# A minibinder against 4-carboxymuconolactone decarboxylase

The surface that the binder covers on bacterial 4-carboxymuconolactone decarboxylase is mostly helical, with a loop along one edge. The binder, a 93-residue miniprotein, lays two helices across it.

The target sequence, which may be one domain of the enzyme, is: MTVRVAGEGWGMPLIDQKTKALISIAIDQMALNVTGEGNPFGAHVDMALKQGVTYEELEELIIFASAYTGFNKGATTMGALNKLRHERGDI

The starting binder is: GEARIAELKAILAGLYAELAPYDAKMDVYDAELTGLHAQIQASKSKVNKKELKKEFKRVFKKHVAVASEALPVLDAIHKSTSELIREIEELNN

The predicted pose of the binder on its target:
């Protein structure tokens, strides 16, 4: 169910792929689904980067979202982004 | 079975004990950043707001460093929790 619904949502035309990727990352931060094996965060970051989102924009998103999620979740998500950035060789 | 479930619960208890000092540090930074965010929002001075934003960035970097140190513990908790859920589901079948 979840995989099928998510796949159909990504094909919906009015909200572009870049915006969907950023929304997904904010949801990952709120759910703290940014660590551990099988977490979706890395895939959502990859999708955002492929759409031309910069790491600086991702950092801004995480900080902005922290006003709503709380800064503990924001700090953890930023740590996960830094780890992913290192793993990709982008630092 | 039930023996593995008990073992995973013990592993998780130990992991949460490992996490506790990180949570304490994180909570101190959370409170500080919450206060700074509120001060930034309330400030009517461009100069004061700029100085508050510099302090916010400084503290947030420290917050992220602590969070980054805790990531392996969080990863282990996620792994053990996922395994525990599977064991409970298998026992119920």
């Amino acid at each position: 169910m979840t995989v099928r619904v998510a796949g159909e949502g990504w094909g919906m035309p009015l909200i572009d792929q870049k915006t969907k990727a950023l929304i997904s990352i904010a949801i990952d931060q709120m759910a703290l689904n940014v660590t551990g094996e099988g977490n979706p965060f890395g895939a959502h970051v990859d999708m955002a980067l492929k759409q031309g989102v910069t790491y600086e924009e991702l950092e801004e998103l995480i900080i902005f979202a922290s006003a709503y999620t709380g800064f503990n979740k924001g700090a953890t998500t930023m740590g996960a982004l830094n780890k992913l950035r290192h793993e990709r060789g982008d630092i | 079975g039930e023996a593995r479930i008990a073992e995973l619960k013990a592993i998780l208890a130990g992991l949460y004990a490992e996490l506790a000092p990180y949570d304490a540090k994180m909570d101190v930074y959370d409170a500080e950043l919450t206060g700074l965010h509120a001060q930034i929002q309330a400030s009517k001075s461009k100069v004061n707001k700029k100085e508050l934003k510099k302090e916010f960035k400084r503290v947030f970097k420290k917050h992220v460093a602590v969070a980054s140190e805790a990531l392996p513990v969080l990863d282990a908790i996620h792994k053990s929790t996922s395994e525990l859920i599977r064991e409970i589901e298998e026992l119920n079948n």

Initially, the binder's first helix meets target Phe71 and Asn72, while its second runs from target Ile63 past Ala75 to the loop at Gly36. All structures and binding effects described here come from prediction, not measurement. Each trial mutates the incumbent, the best design so far, and is compared with it.

## Target Phe71, Asn72 and the periphery

Trial 1 makes D30Q in the first helix, and predicted binding is stronger. Binder Asp30 rests against target Asn72 and hydrogen-bonds to the backbone of target Phe71. Glutamine keeps both contacts and also bonds to the Asn72 backbone, plausibly helped by a longer side chain that can both donate and accept hydrogen bonds. D30Q is carried forward.

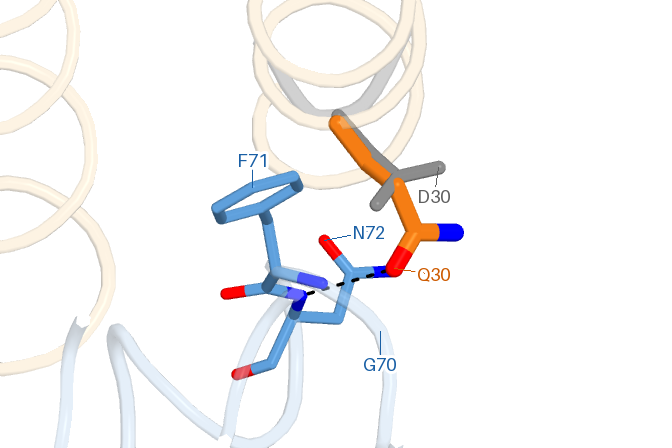
D30Q beside target Gly70, Phe71 and Asn72, with the old side chain in gray, the new one in orange and target residues in blue. In every panel, a dashed line is a polar contact in that particular model; the description keeps to bonds found in a majority of the models.

Trial 2, H63N in the second helix, scores level with the incumbent. Asparagine retains the histidine's hydrogen bond to target Asn72 and its contact with Ala75, but no longer packs against Phe71 or Asn72. New contacts, from the binder Met26 backbone to target Asn72 and from binder Ala67 to target Thr76, may compensate. The incumbent stays.

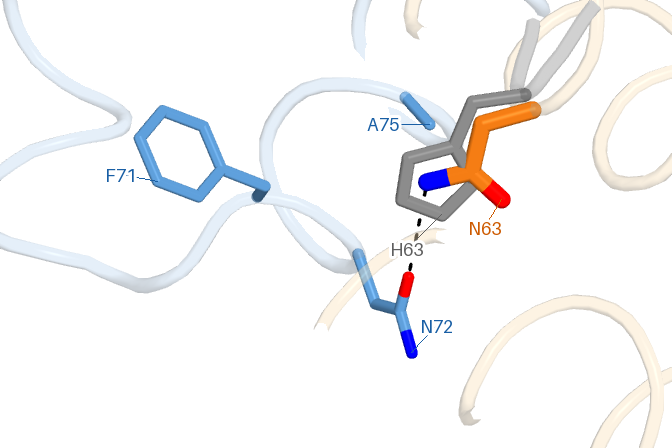
H63N with target Phe71, Asn72 and Ala75.

With L19Y, trial 3 is expected to be a stronger binder. Neither residue at this first-helix position touches the target steadily, so the effect is presumably indirect. Binder Leu71 shifts from target Gly79 to Ala80, binder Lys79 meets target Gly36 and Glu37, and binder Asp75 loses its salt bridge to target Lys83. L19Y is kept.

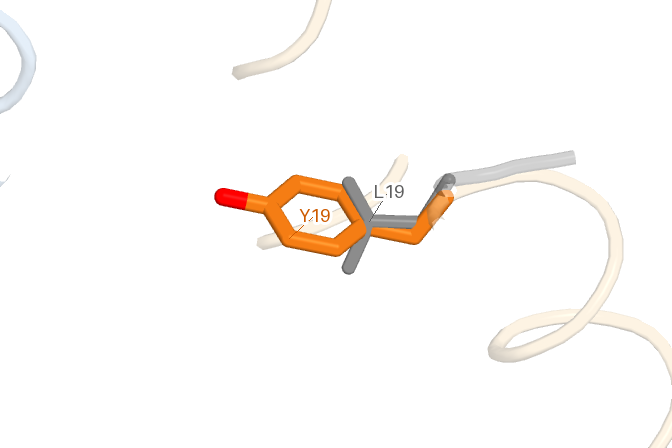
L19Y, with no target residue close enough to be drawn.

Trial 4 introduces S43A and leaves predicted binding about the same. This binder loop position makes no lasting target contact with or without the hydroxyl, and the mutation is not adopted.

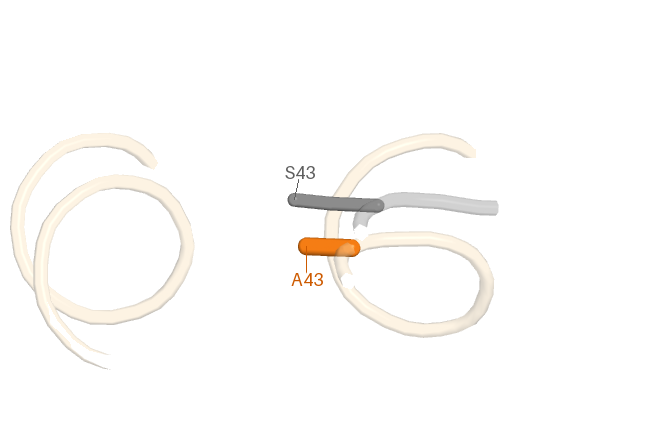
S43A, with no target residue near enough to show.

In trial 5, T34S scores about even with the incumbent. Threonine and serine alike only graze target Phe71 from the first helix, so the lost methyl group seems to matter little. Binder Thr34 stays.

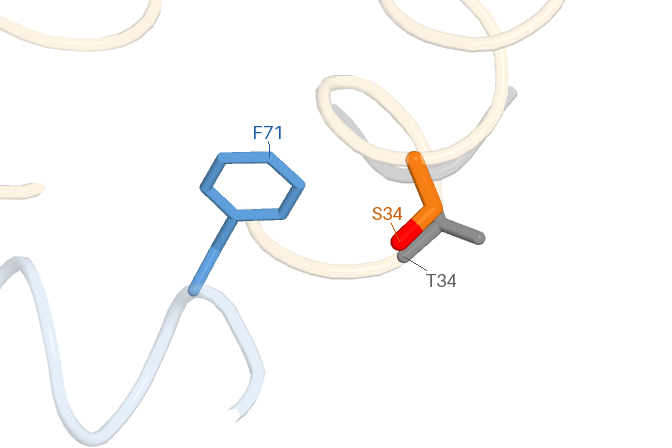
T34S next to target Phe71.

## The second helix near target Thr35 and Ala80

Trial 6, L71F, is predicted to bind worse. Binder Leu71 lies against target Ala80 and Lys83, whereas phenylalanine touches Thr35, Thr76, Gly79 and Ala80. Despite this broader footprint, binder Lys79 loses target Gly36 and Glu37, suggesting that the ring disturbs how the helix sits against the loop. Leucine is retained.

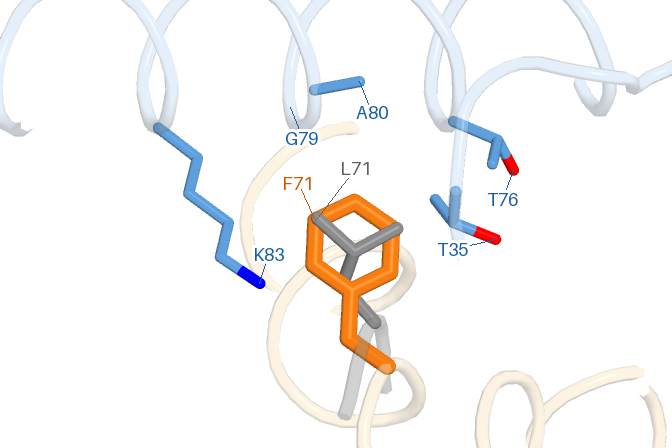
L71F among target Thr35, Thr76, Gly79, Ala80 and Lys83.

Trial 7 combines M26F with L71A, and predicted binding is far weaker. The pair puts a rigid ring where binder Met26 meets target Asn72 and shortens the leucine that reaches target Ala80 and Lys83. The binder can no longer be placed reliably, so new contacts are unknown and neither mutation can be singled out. Both are discarded.

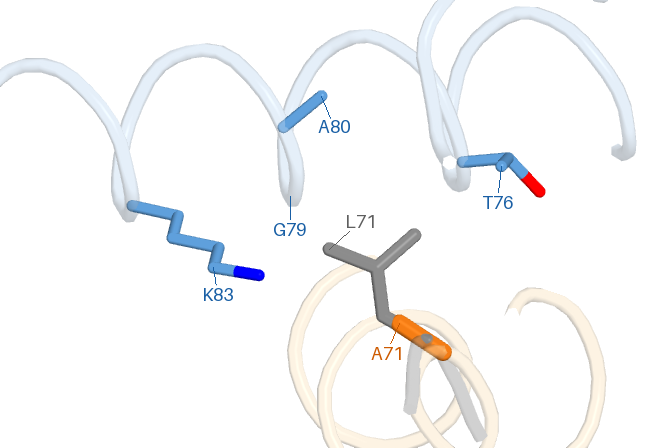
L71A with target Thr76, Gly79, Ala80 and Lys83.

L74F, in trial 8, scores far below the incumbent. Phenylalanine keeps the leucine's contacts with target Leu32 and Thr35 and adds Thr76. However, binder Leu71 leaves target Ala80 and binder Lys79 leaves target Glu37. The added bulk may cost the neighbors more than it contributes, and binder Leu74 stays.

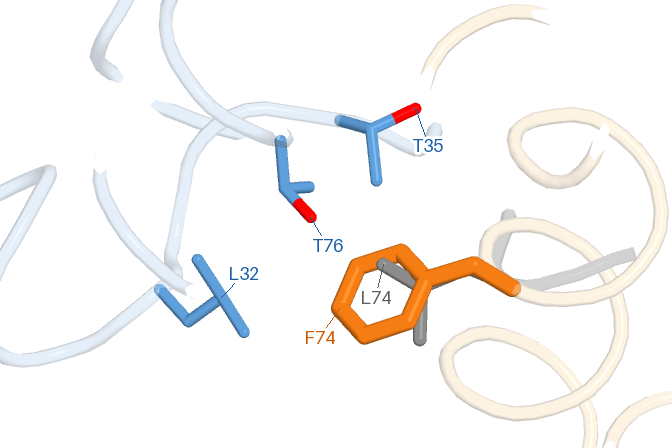
L74F against target Leu32, Thr35 and Thr76.

Trial 9 brings together L33F, L71A and D75S, and is expected to be a much weaker binder. In the incumbent, binder Leu33 touches target Phe71, and binder Asp75 hydrogen-bonds to target Thr35 and the Gly36 backbone. The variant has no dependable binding geometry and is dropped. It shares L71A with trial 7, which casts suspicion on alanine there without isolating it.

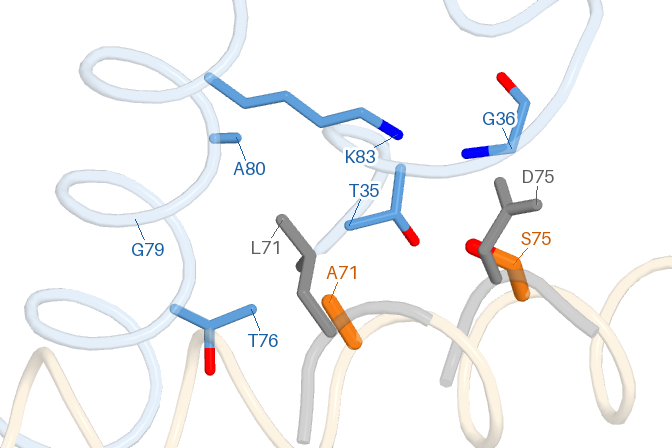
L71A and D75S near target Thr35, Gly36, Ala80 and Lys83.

## Around target Asn72 and along the flanks

Trial 10, with D27E, T34D and V64S, is predicted to bind far worse. It lengthens the binder's Asp27, which hydrogen-bonds to target Asn72, adds charge near target Phe71, and makes polar the valine resting on target Ala75 and Met78. Losing that nonpolar packing could be costly, but the predicted arrangement is too uncertain to assign a cause. None is kept.

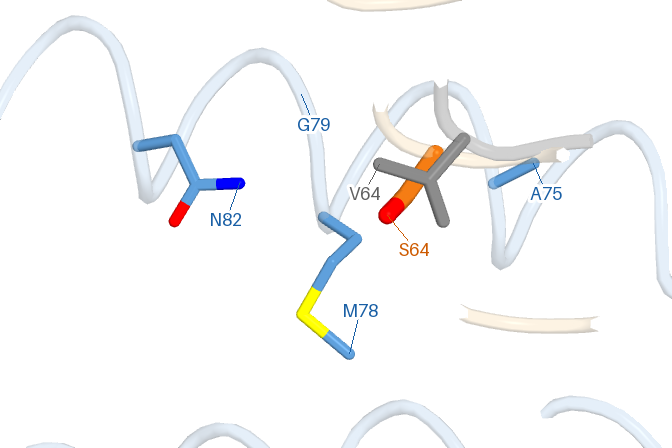
V64S with target Ala75, Met78, Gly79 and Asn82.

In trial 11, D23Q and K54R together score above the incumbent. Binder Gln23 brushes target Asn72, where aspartate made no steady contact, and position 54 in the second helix remains out of contact. These contacts do little to explain the gain. Both mutations are carried forward.

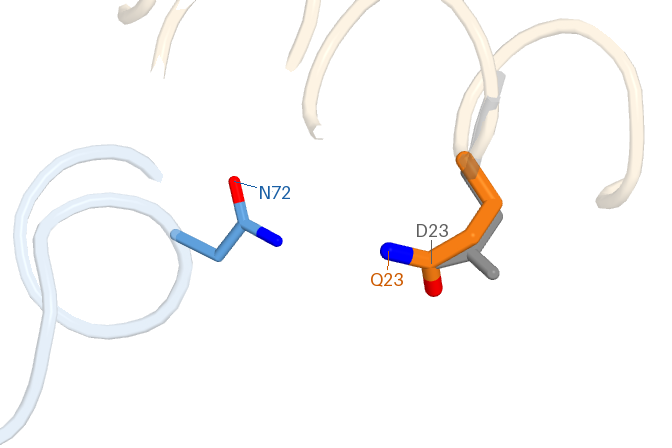
D23Q near target Asn72.

Trial 12 pairs D27N with H78F, and predicted binding is stronger. Binder Asn27 preserves the hydrogen bond to target Asn72 without the charge. Binder Phe78 exchanges the histidine's hydrogen bond to target Thr35 for packing on Thr35 and Gly36, where the lack of a glycine side chain may let a ring lie close. Either mutation could be responsible, and both join the incumbent.

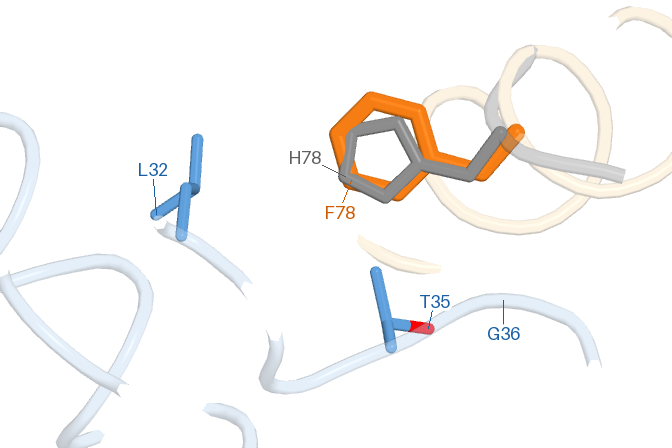
H78F beside target Leu32, Thr35 and Gly36.

Q30Y makes trial 13 a much weaker binder in the prediction. Tyrosine lies against target Gly70, Phe71 and Asn72 but gives up the glutamine's backbone hydrogen bonds, and binder His37 loses target Ala67. Packing apparently cannot substitute for pairing with this stretch of backbone, so binder Gln30 remains.

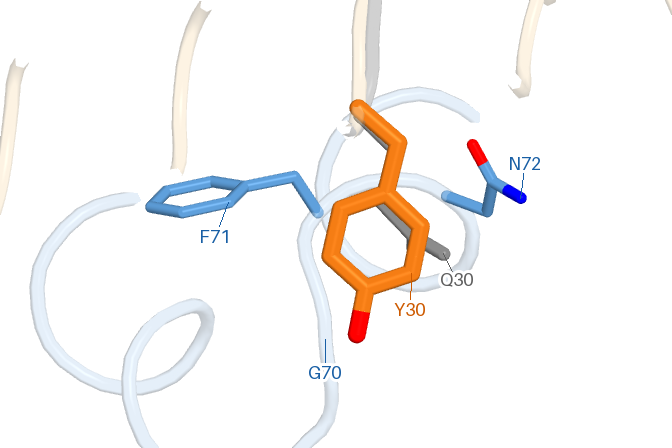
Q30Y against target Gly70, Phe71 and Asn72.

Trial 14 combines H37W with L74F and scores below the incumbent. Tryptophan touches target Ala67 and Phe71, as histidine does, while binder Phe74 adds target Leu32 to its Thr35 contact. Binder Asp75 regains the salt bridge to target Lys83, but binder Leu71, Phe78 and Lys79 lose target Ala80, Thr35 and Gly36, respectively. The resemblance to trial 8 points to L74F, leaving the effect of H37W unresolved. Neither is adopted.

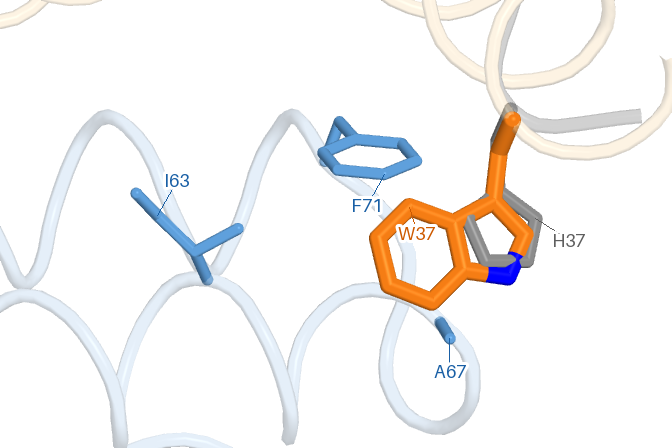
H37W with target Ile63, Ala67 and Phe71.

## The second helix from target Ile63 to Gly36

With F56Y and D75E, trial 15 is predicted to bind worse. Binder Tyr56 keeps target Phe71 but loses Ile63. Binder Glu75 touches target Thr35 and forms a salt bridge with Lys83, but lacks the aspartate's hydrogen bonds to Thr35 and Gly36. Binder His37 also leaves target Phe71, and binder Phe60 leaves target Gly74 and Ala75. The salt bridge seems unable to offset these losses, and the incumbent stands.

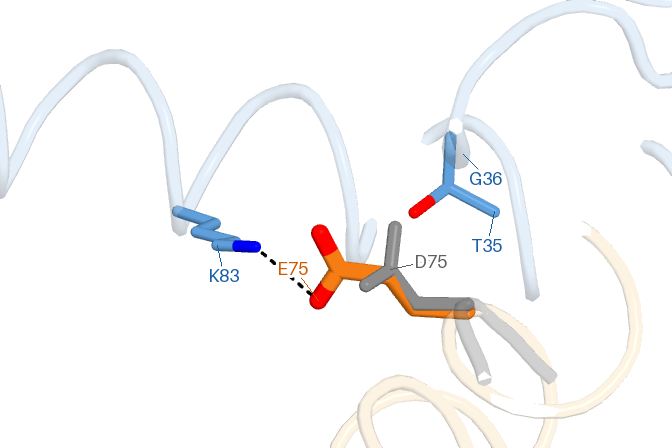
D75E with target Thr35, Gly36 and Lys83.

Trial 16, comprising E2K, F56L and H63N, is expected to be a stronger binder. Position 2 stays out of contact, binder Leu56 keeps target Phe71 but not Ile63, and binder Asn63 bonds to target Asn72 and touches Ala75 while releasing Phe71. No added contact accounts for the gain. H63N alone was neutral in an earlier background, so the other mutations or the combination may matter. All three are kept.

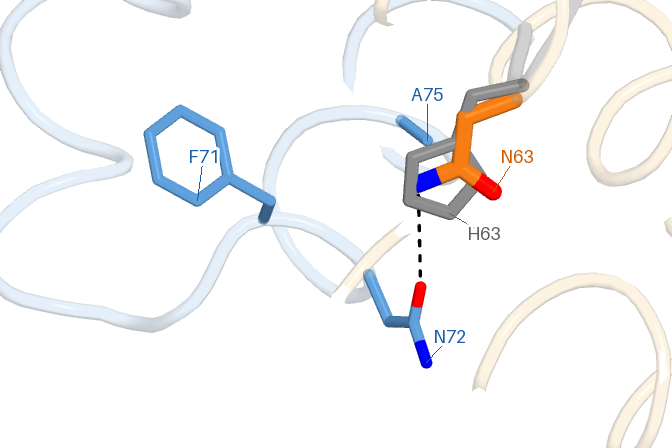
H63N beside target Phe71, Asn72 and Ala75.

For D75I, in trial 17, predicted binding is far weaker. Isoleucine still touches target Thr35 but cannot make the aspartate's hydrogen bonds to it or to the Gly36 backbone. Binder Leu71, Leu74 and Lys79 also lose target Ala80, Thr35 and Gly36, respectively. Binder Asp75 thus appears to anchor this stretch of helix, and it stays.

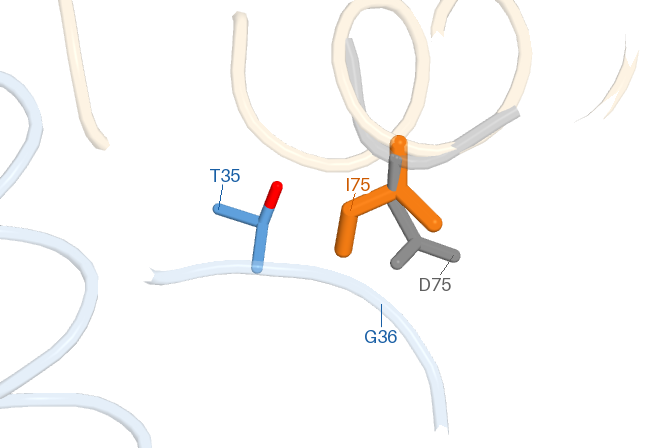
D75I against target Thr35 and Gly36.

Trial 18 joins Q30D to D75L and scores far below the incumbent. Binder Asp30 loses the bond to the target Asn72 backbone, and binder Leu75 merely rests on target Gly36. Binder Leu74 and Lys79 come away from the target loop, although binder Ala67 gains target Thr76. Trials 1 and 17 suggest that both mutations contribute, and both are dropped.

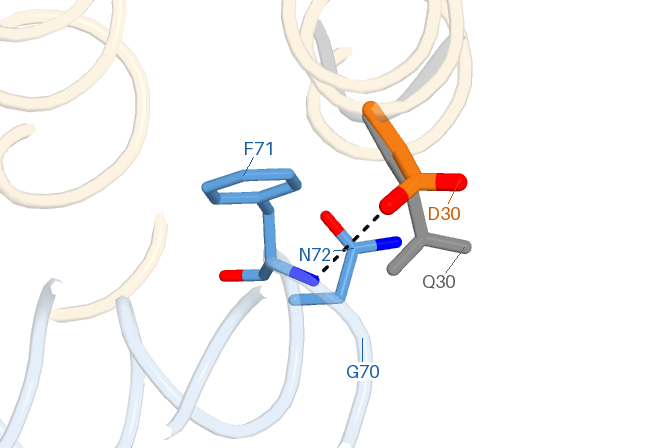
Q30D with target Gly70, Phe71 and Asn72.

Trial 19, with Q30D, N63L and F78E, is predicted to bind much worse. Here binder Asp30 keeps the backbone bonds to target Phe71 and Asn72, so glutamine is not uniquely able to make them. Binder Leu63 touches target Phe71 and Ala75 but cannot hydrogen-bond to Asn72. Binder Glu78 only skims the loop, where phenylalanine covers target Leu32, Thr35 and Gly36. Binder Phe60 also loses target Met78, and binder Asp75 its bond to target Thr35. The effects cannot be separated, and none of the mutations is adopted.

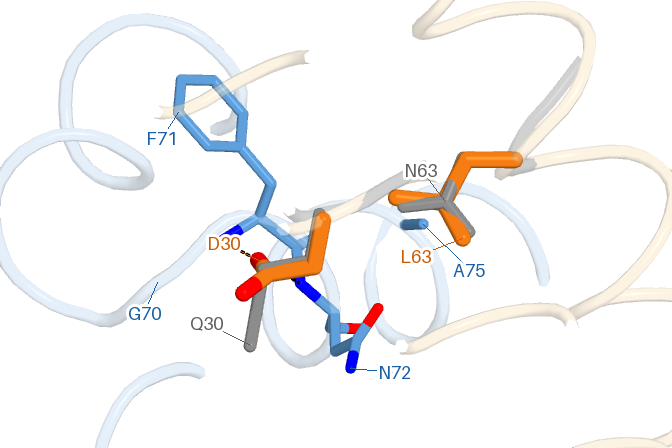
Q30D and N63L near target Gly70, Phe71, Asn72 and Ala75.

## The interface as a whole

The best design is that of trial 16, carrying E2K, L19Y, D23Q, D27N, D30Q, K54R, F56L, H63N and H78F. It is predicted to bind far better than the starting design, through a confidently modelled interface.

Its sequence is: GKARIAELKAILAGLYAEYAPYQAKMNVYQAELTGLHAQIQASKSKVNKKELKRELKRVFKKNVAVASEALPVLDAIFKSTSELIREIEELNN

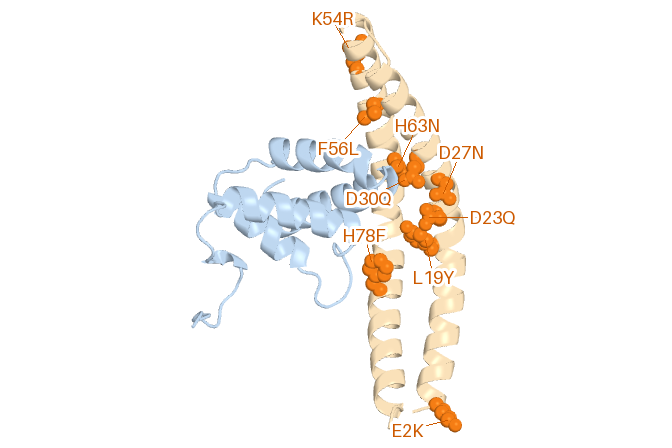
The final complex, with the target in pale blue, the binder in pale orange and side chains that differ from the start as orange spheres.

Around target Asn72, the predictions favor hydrogen-bonding side chains: glutamine at binder position 30 for the target backbone, with Asn27 and either asparagine or histidine at 63. Largely nonpolar packing surrounds them. Binder Leu33, His37 and Leu56 meet target Phe71, while binder Phe60, Val64 and Ala67 cover the surface around target Ala75, although none of these is tested alone.

At the target's Thr35–Gly36 loop, the predictions favor aspartate at binder position 75, flanked by leucines at 71 and 74 and by Phe78, which was adopted only as part of a pair. Binder Lys79 and Arg86 reach target Glu37, the latter through a salt bridge. The predictions disfavor aromatic rings at binder positions 30, 71 and 74, nonpolar replacements for Asp75 and, less certainly, alanine at 71. On this surface, a larger side chain that touches more of the target is expected to be a poor trade when it displaces hydrogen bonds or its neighbors' packing.